# Changing an antibody Fv against a protein from Alphaproteobacteria

The binder covers a surface made of hydrophobic strands, neighbouring helices and loops, and a tail ending in glycines. This surface belongs to a protein from Alphaproteobacteria, of which the sequence shown may be one domain.

Target: MKISYFALLRDATRKHSEVWERPAPTLRVLMDDLAAEYGANFARWVMKNGELAGYAIILVNGKDVRGLQGLDTPLAADSDVFIFPPLAGG

Starting Fv: VH: QVQLVQSGAEVKKPGSSVKVSCKASGGKDYVYLVSWVRQAPGQGLEYLGWILTKFGTPKYNEKFKGRVTITADKSTSTAYMELSSLRSEDTAVYYCARISFPDDDSEDGYYWGQGTMVTVSS VL: DVVMTQSPLSLPVTLGQPASISCRSSQSVLSENGVLLLYWFQQRPGQSPRRLIYKGSDRDSGVPDRFSGSGSGTDFTLKISRVEAEDVGVYYCMQYKHSPATFGQGTKLEIK

All structures and binding effects described here are computed predictions, not laboratory measurements. Binder residues carry the label VH or VL, and all others belong to the target. Numbering is sequential along each chain. Each design is made from, and compared with, the best so far, called the baseline.

## VH Lys28 to Ser, VL Lys97 to Leu, VL Ala101 to Ser

What verdict would you give these changes?

Result: Favourable; predicted binding goes up. VL Leu97 gains a contact with target Tyr55. VL Ser101 hydrogen-bonds to the Gly89 backbone, whereas alanine rested against Gly90. VH position 28 has no steady contact either way. Both VL changes plausibly help, but neither is tested alone. All three carry forward.

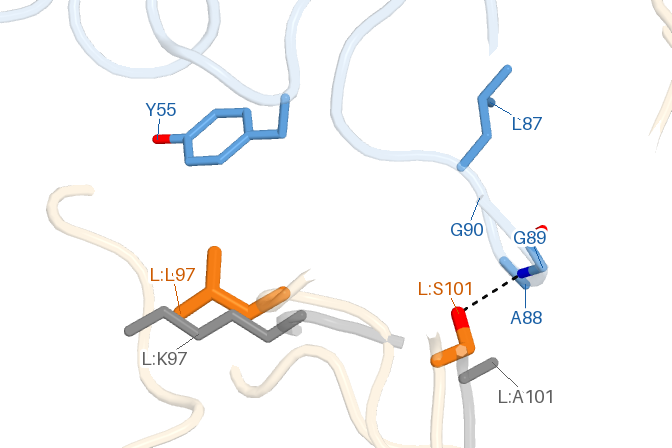
VL Ala101 to Ser and VL Lys97 to Leu near Tyr55, Gly89 and Gly90, with old side chains gray, new ones orange and target residues blue. Dashes in these pictures mark polar contacts in a single prediction; the text follows the consensus of the predictions, so the two can differ.

## VL Ser101 to His

Would ordering VL Ser101 to His give you a better binder?

Result: No, a far worse one is predicted. Histidine hydrogen-bonds to the backbone of target Ala88 and Gly89, but other contacts disappear, including VL Tyr96 with Pro86. The larger ring may crowd the tail.

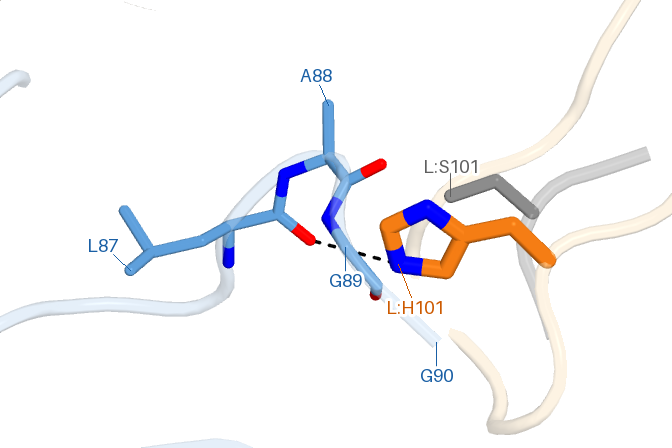
VL Ser101 to His beside target Leu87 through Gly90.

## VH Tyr110 to Glu

Might VH Tyr110 to Glu be expected to bind more poorly?

Result: No; predicted binding is similar. Tyrosine only grazes target Ala88 and glutamate makes no steady contact, so little seems at stake. The baseline stays.

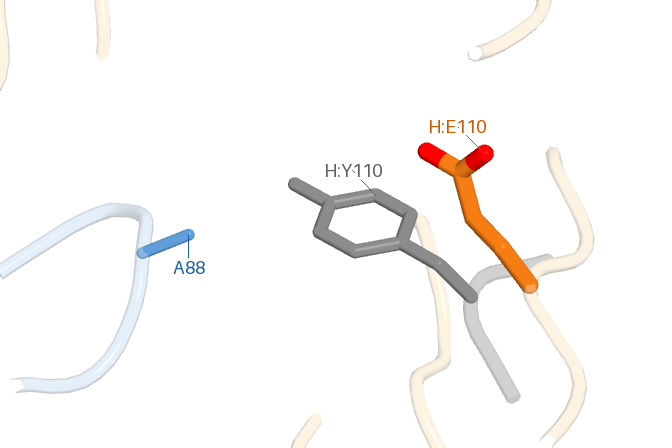
VH Tyr110 to Glu near target Ala88.

## VH Val31 to Ile, VH Ile99 to Glu, VH Phe101 to Tyr

Would these changes hurt the binder's grip?

Result: Yes, they weaken modelled binding. VH Ile31 additionally reaches target Phe82, but VH Glu99 hardly meets Ala88, and VH Tyr101 loses Leu87. Added polarity beside these nonpolar residues may be costly, though no single change can be blamed.

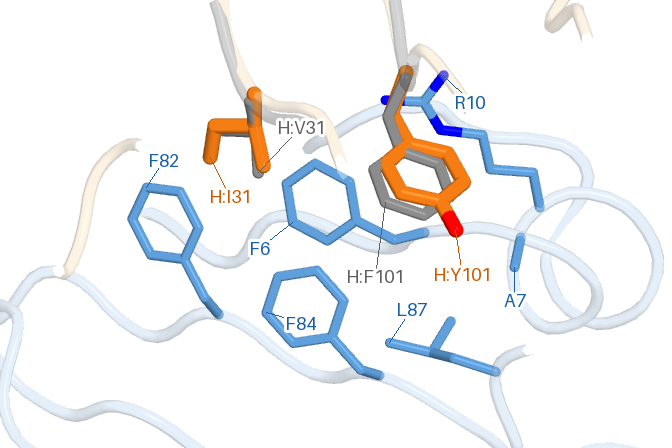
VH Phe101 to Tyr and VH Val31 to Ile near target Phe6, Phe82, Phe84 and Leu87.

## VH Thr57 to Phe

Does VH Thr57 to Phe gain or lose affinity against the baseline?

Result: It gains predicted affinity. Threonine has no steady contact, while phenylalanine lies against target Ile57 and Asp64. The ring probably extends coverage of the hydrophobic strands. This change carries forward.

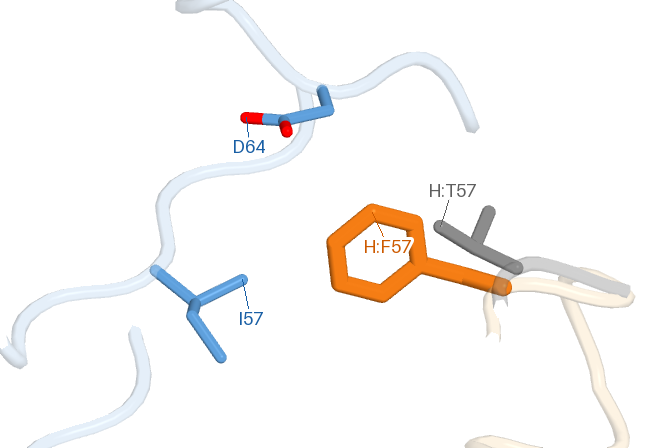
VH Thr57 to Phe beside target Ile57 and Asp64.

## VH Ser28 to Arg, VH Lys54 to Gln, VH Ile99 to Glu

How would you judge this combination?

Result: Very unfavourable; predicted binding falls sharply. In the baseline, VH Lys54 meets target Phe82, VH Ile99 meets Ala88, and VH Ser28 has no steady partner. The new design cannot be placed reliably, so its contacts offer no explanation.

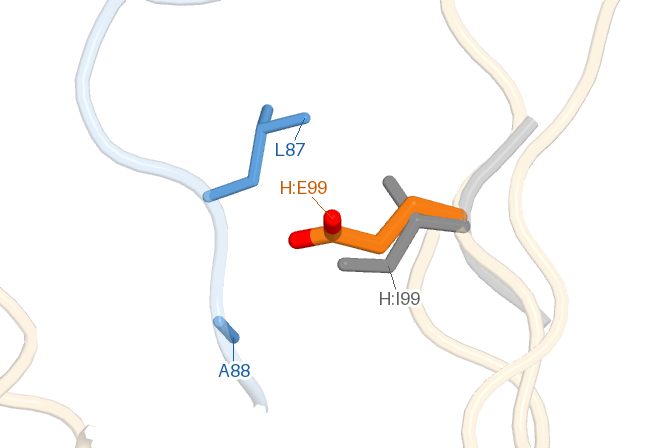
VH Ile99 to Glu, laid onto the earlier design's pose, near target Leu87 and Ala88.

## VL His98 to Tyr

Would choosing VL His98 to Tyr give you a better binder?

Result: No, an equivalent one is predicted. Neither ring steadily engages the target, and histidine stays.

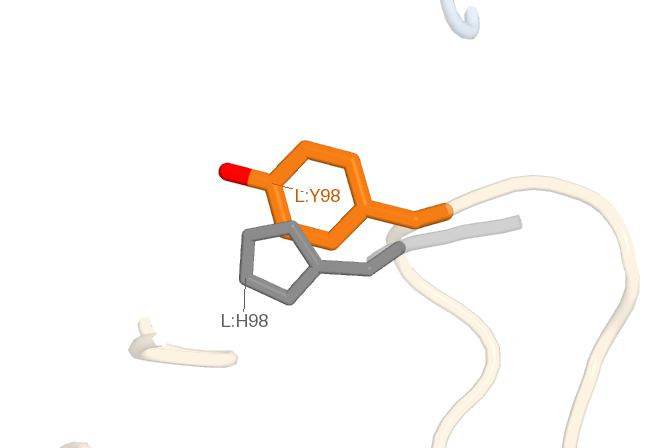
VL His98 to Tyr, with no target residue close enough to draw.

## VH Leu52 to Phe

Might VH Leu52 to Phe bind more poorly?

Result: Yes, poorer binding is expected. Both side chains touch target Phe84 and Leu87, but nearby VH Phe55 loses Phe84. The bulkier ring may disturb its neighbour's fit.

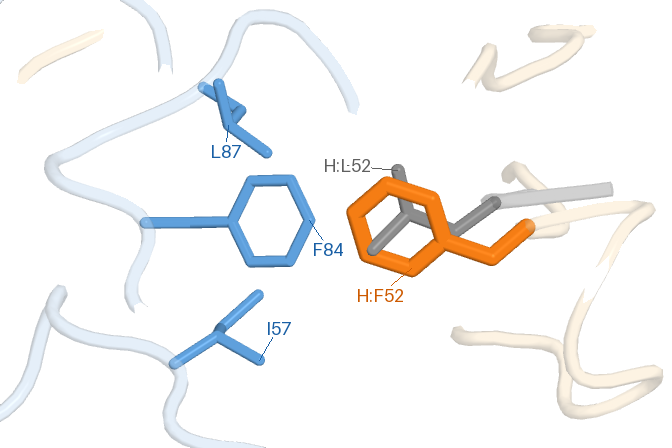
VH Leu52 to Phe among target Ile57, Phe84 and Leu87.

## VH Val31 to Ile, VL Tyr96 to Phe, VL Ser101 to Pro

Would this design loosen the binder's hold?

Result: Yes, predicted binding weakens greatly. In the baseline, VH Val31 touches target Phe6 and Phe84, VL Tyr96 lines Pro86 through Ala88, and VL Ser101 hydrogen-bonds to Gly89. Proline lacks serine's hydroxyl and restricts the backbone, but with several changes and no dependable structure, the cause is uncertain.

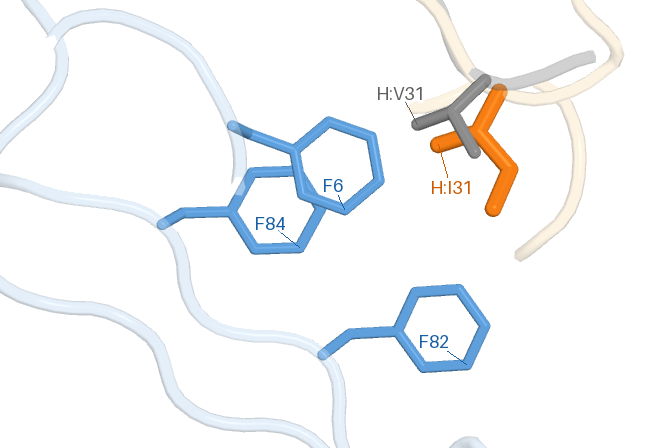
VH Val31 to Ile near target Phe6, Phe82 and Phe84.

## VL Tyr39 to Glu

Does VL Tyr39 to Glu raise or lower affinity?

Result: Computed affinity rises. Tyrosine's contact with target Ala88 disappears and glutamate finds no steady partner, while VH Pro102 gains a backbone hydrogen bond to His16. The benefit may be indirect; the local contacts do not explain it. This change joins the baseline.

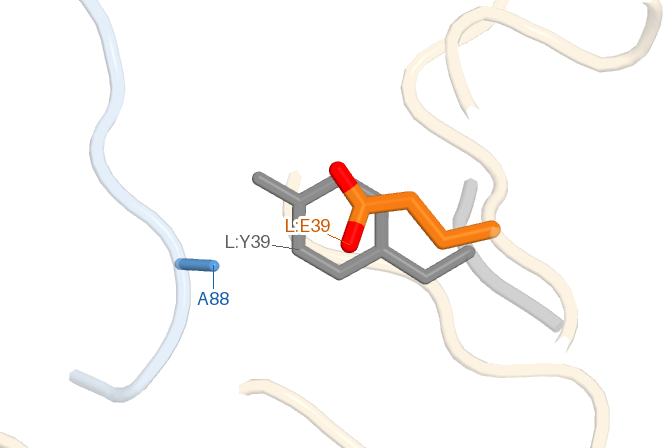
VL Tyr39 to Glu near target Ala88.

## VH Pro102 to Thr, VL Lys55 to Asp, VL Tyr96 to His

What is your verdict on these changes?

Result: Unfavourable; modelled binding goes down. VH Thr102 keeps the backbone bond to target Arg10 but loses His16. VL Asp55 gives up the salt bridge to Asp11, which it may repel, and only skims Leu8. VL His96 hydrogen-bonds to the Pro86 backbone but loses Leu87. Any of these could contribute.

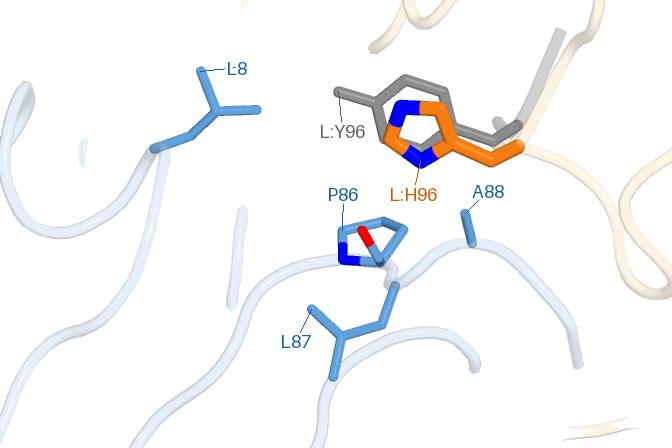
VL Tyr96 to His near target Leu8 and Pro86 through Ala88.

## VH Phe101 to Asp

Would ordering VH Phe101 to Asp improve on the baseline?

Result: No, a far worse binder is predicted. Phenylalanine rests on target Phe6 and Ala7, whereas aspartate merely brushes Arg10. VH Asp104 also loses its bond to His16, and VH Asp108 its salt bridge to Arg10. Removing the hydrophobic anchor probably unsettles the loop.

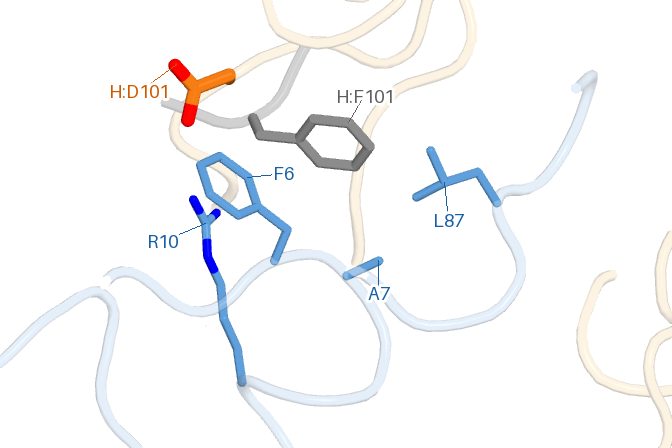
VH Phe101 to Asp near target Phe6, Ala7 and Arg10.

## VH Phe55 to Gln, VH Pro102 to Leu, VL Asn33 to Ser

Might this design bind more poorly?

Result: Yes, much poorer binding is expected. VH Gln55 retains target Leu59 and Phe82 but loses Gly62 and Phe84. VH Leu102 loses the backbone bond to His16. VL Ser33 keeps Trp45 but drops Arg44 and the hydrogen bond to Asn41's backbone. These losses cannot be weighed separately.

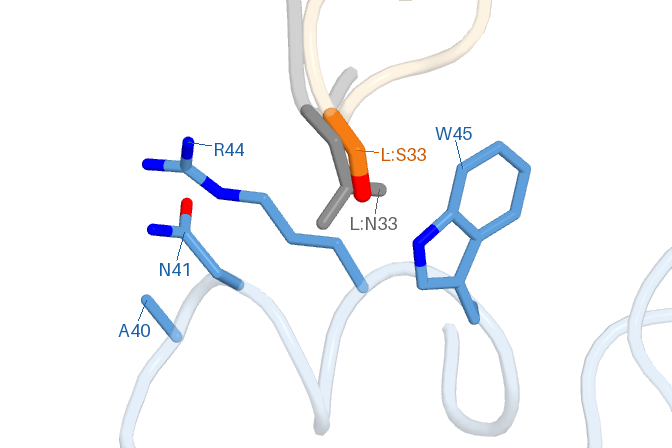
VL Asn33 to Ser beside target Asn41, Arg44 and Trp45.

## VH Ile99 to Leu

Would VH Ile99 to Leu hurt the binder's grip?

Result: No, predicted binding holds steady. In this baseline isoleucine only grazes target Ala88. Leucine makes no steady contact but is similarly nonpolar. Isoleucine stays.

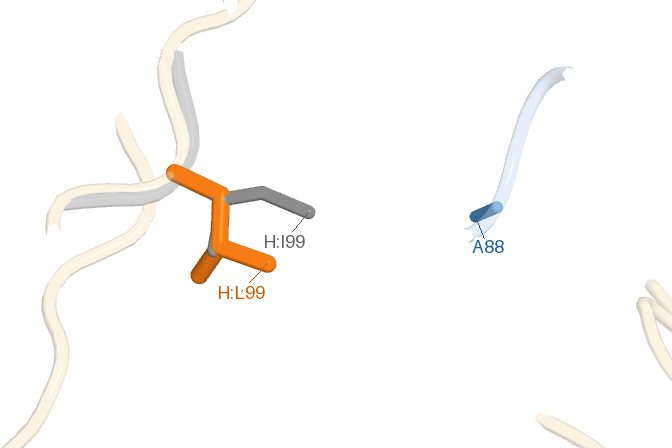
VH Ile99 to Leu near target Ala88.

## VH Tyr32 to Ala

Does VH Tyr32 to Ala gain or lose affinity?

Result: Neither; computed affinity is about the same. Neither side chain steadily touches the target, and contacts gained and lost elsewhere, mostly along the tail, may balance. The baseline stands.

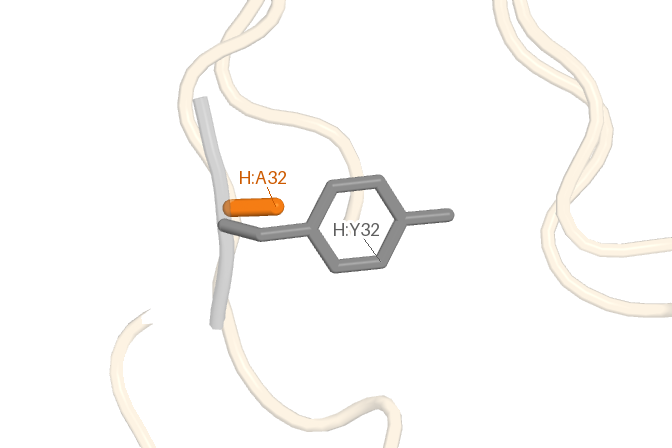
VH Tyr32 to Ala, with no target residue near enough to show.

## VL His98 to Tyr, alongside VL Glu39

What verdict would you give VL His98 to Tyr on the current baseline?

Result: Neutral; predicted binding is flat. Again neither residue has a steady target contact, and the change is not kept.

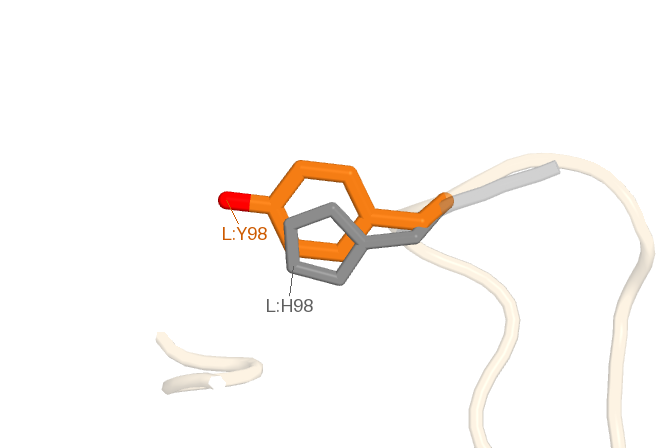
VL His98 to Tyr, with no target residue within drawing range.

## VL Val35 to Ile

Would choosing VL Val35 to Ile give you a better binder?

Result: No, an equivalent one is expected. Both side chains sit against target Trp45, and the extra carbon apparently adds little. Valine stays.

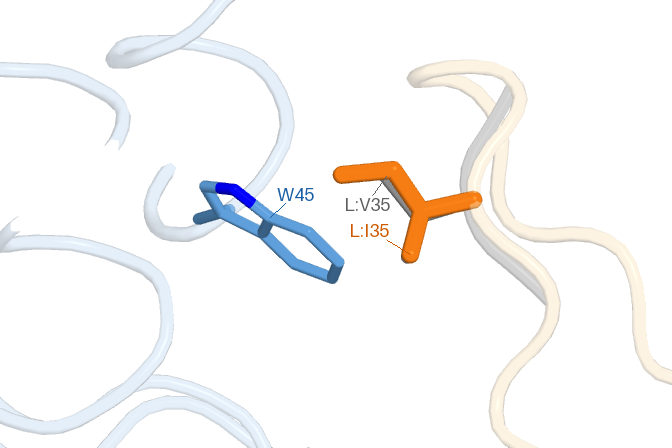
VL Val35 to Ile beside target Trp45.

## VH Leu52 to Asn

Might VH Leu52 to Asn bind less well?

Result: Yes, far poorer binding is predicted. Asparagine keeps target Phe84 but loses Leu87. VH Trp50 loses Ile57, while VH Phe55 trades Gly62 and Phe82 for Ile57. A polar amide seems ill suited to this hydrophobic cluster.

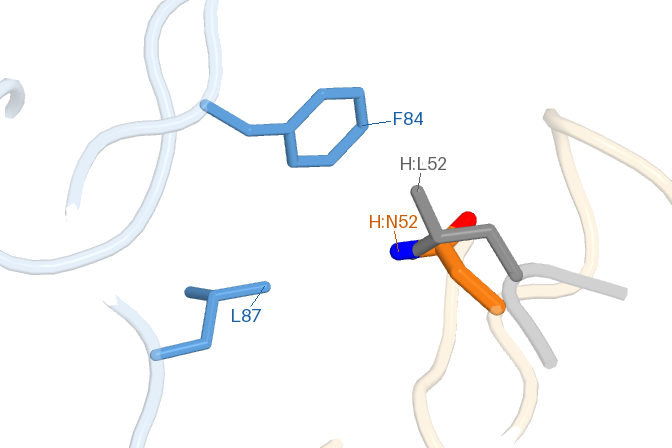
VH Leu52 to Asn near target Phe84 and Leu87.

## What this target wants from a binder

The best design overall combines VH Lys28 to Ser, VH Thr57 to Phe, VL Tyr39 to Glu, VL Lys97 to Leu and VL Ala101 to Ser. It is predicted to bind far better than the start, with a confidently modelled interface.

Final Fv: VH: QVQLVQSGAEVKKPGSSVKVSCKASGGSDYVYLVSWVRQAPGQGLEYLGWILTKFGFPKYNEKFKGRVTITADKSTSTAYMELSSLRSEDTAVYYCARISFPDDDSEDGYYWGQGTMVTVSS VL: DVVMTQSPLSLPVTLGQPASISCRSSQSVLSENGVLLLEWFQQRPGQSPRRLIYKGSDRDSGVPDRFSGSGSGTDFTLKISRVEAEDVGVYYCMQYLHSPSTFGQGTKLEIK

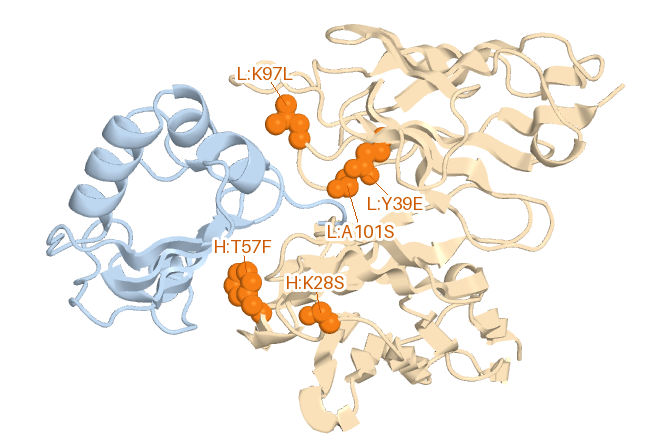
The final complex, with the target pale blue, the binder pale orange and side chains that differ from the start as orange spheres.

On the target's strands, the predictions favour hydrophobic coverage: leucine at VH 52 and phenylalanine at VH 57 and VH 101. VH Phe55 belongs to the same patch, though it is changed only in combination.

Along the tail, they favour a small hydrogen-bonding residue, serine, at VL 101, with VL Tyr96 lining the tail and VL Leu97 reaching target Tyr55. Around the helices, the favoured design keeps VL Lys55 opposite Asp11, VL Asn33 by Asn41, and VH Pro102 bonded to Arg10 and His16. Most of this evidence comes from grouped changes. Glutamate is favoured over tyrosine at VL 39 despite having no steady contact.

The predictions argue against asparagine or a bulky ring at VH 52, aspartate at VH 101 and histidine at VL 101. Glutamate at VH 99, aspartate at VL 55 and proline at VL 101 are also suspect, but none is tested alone.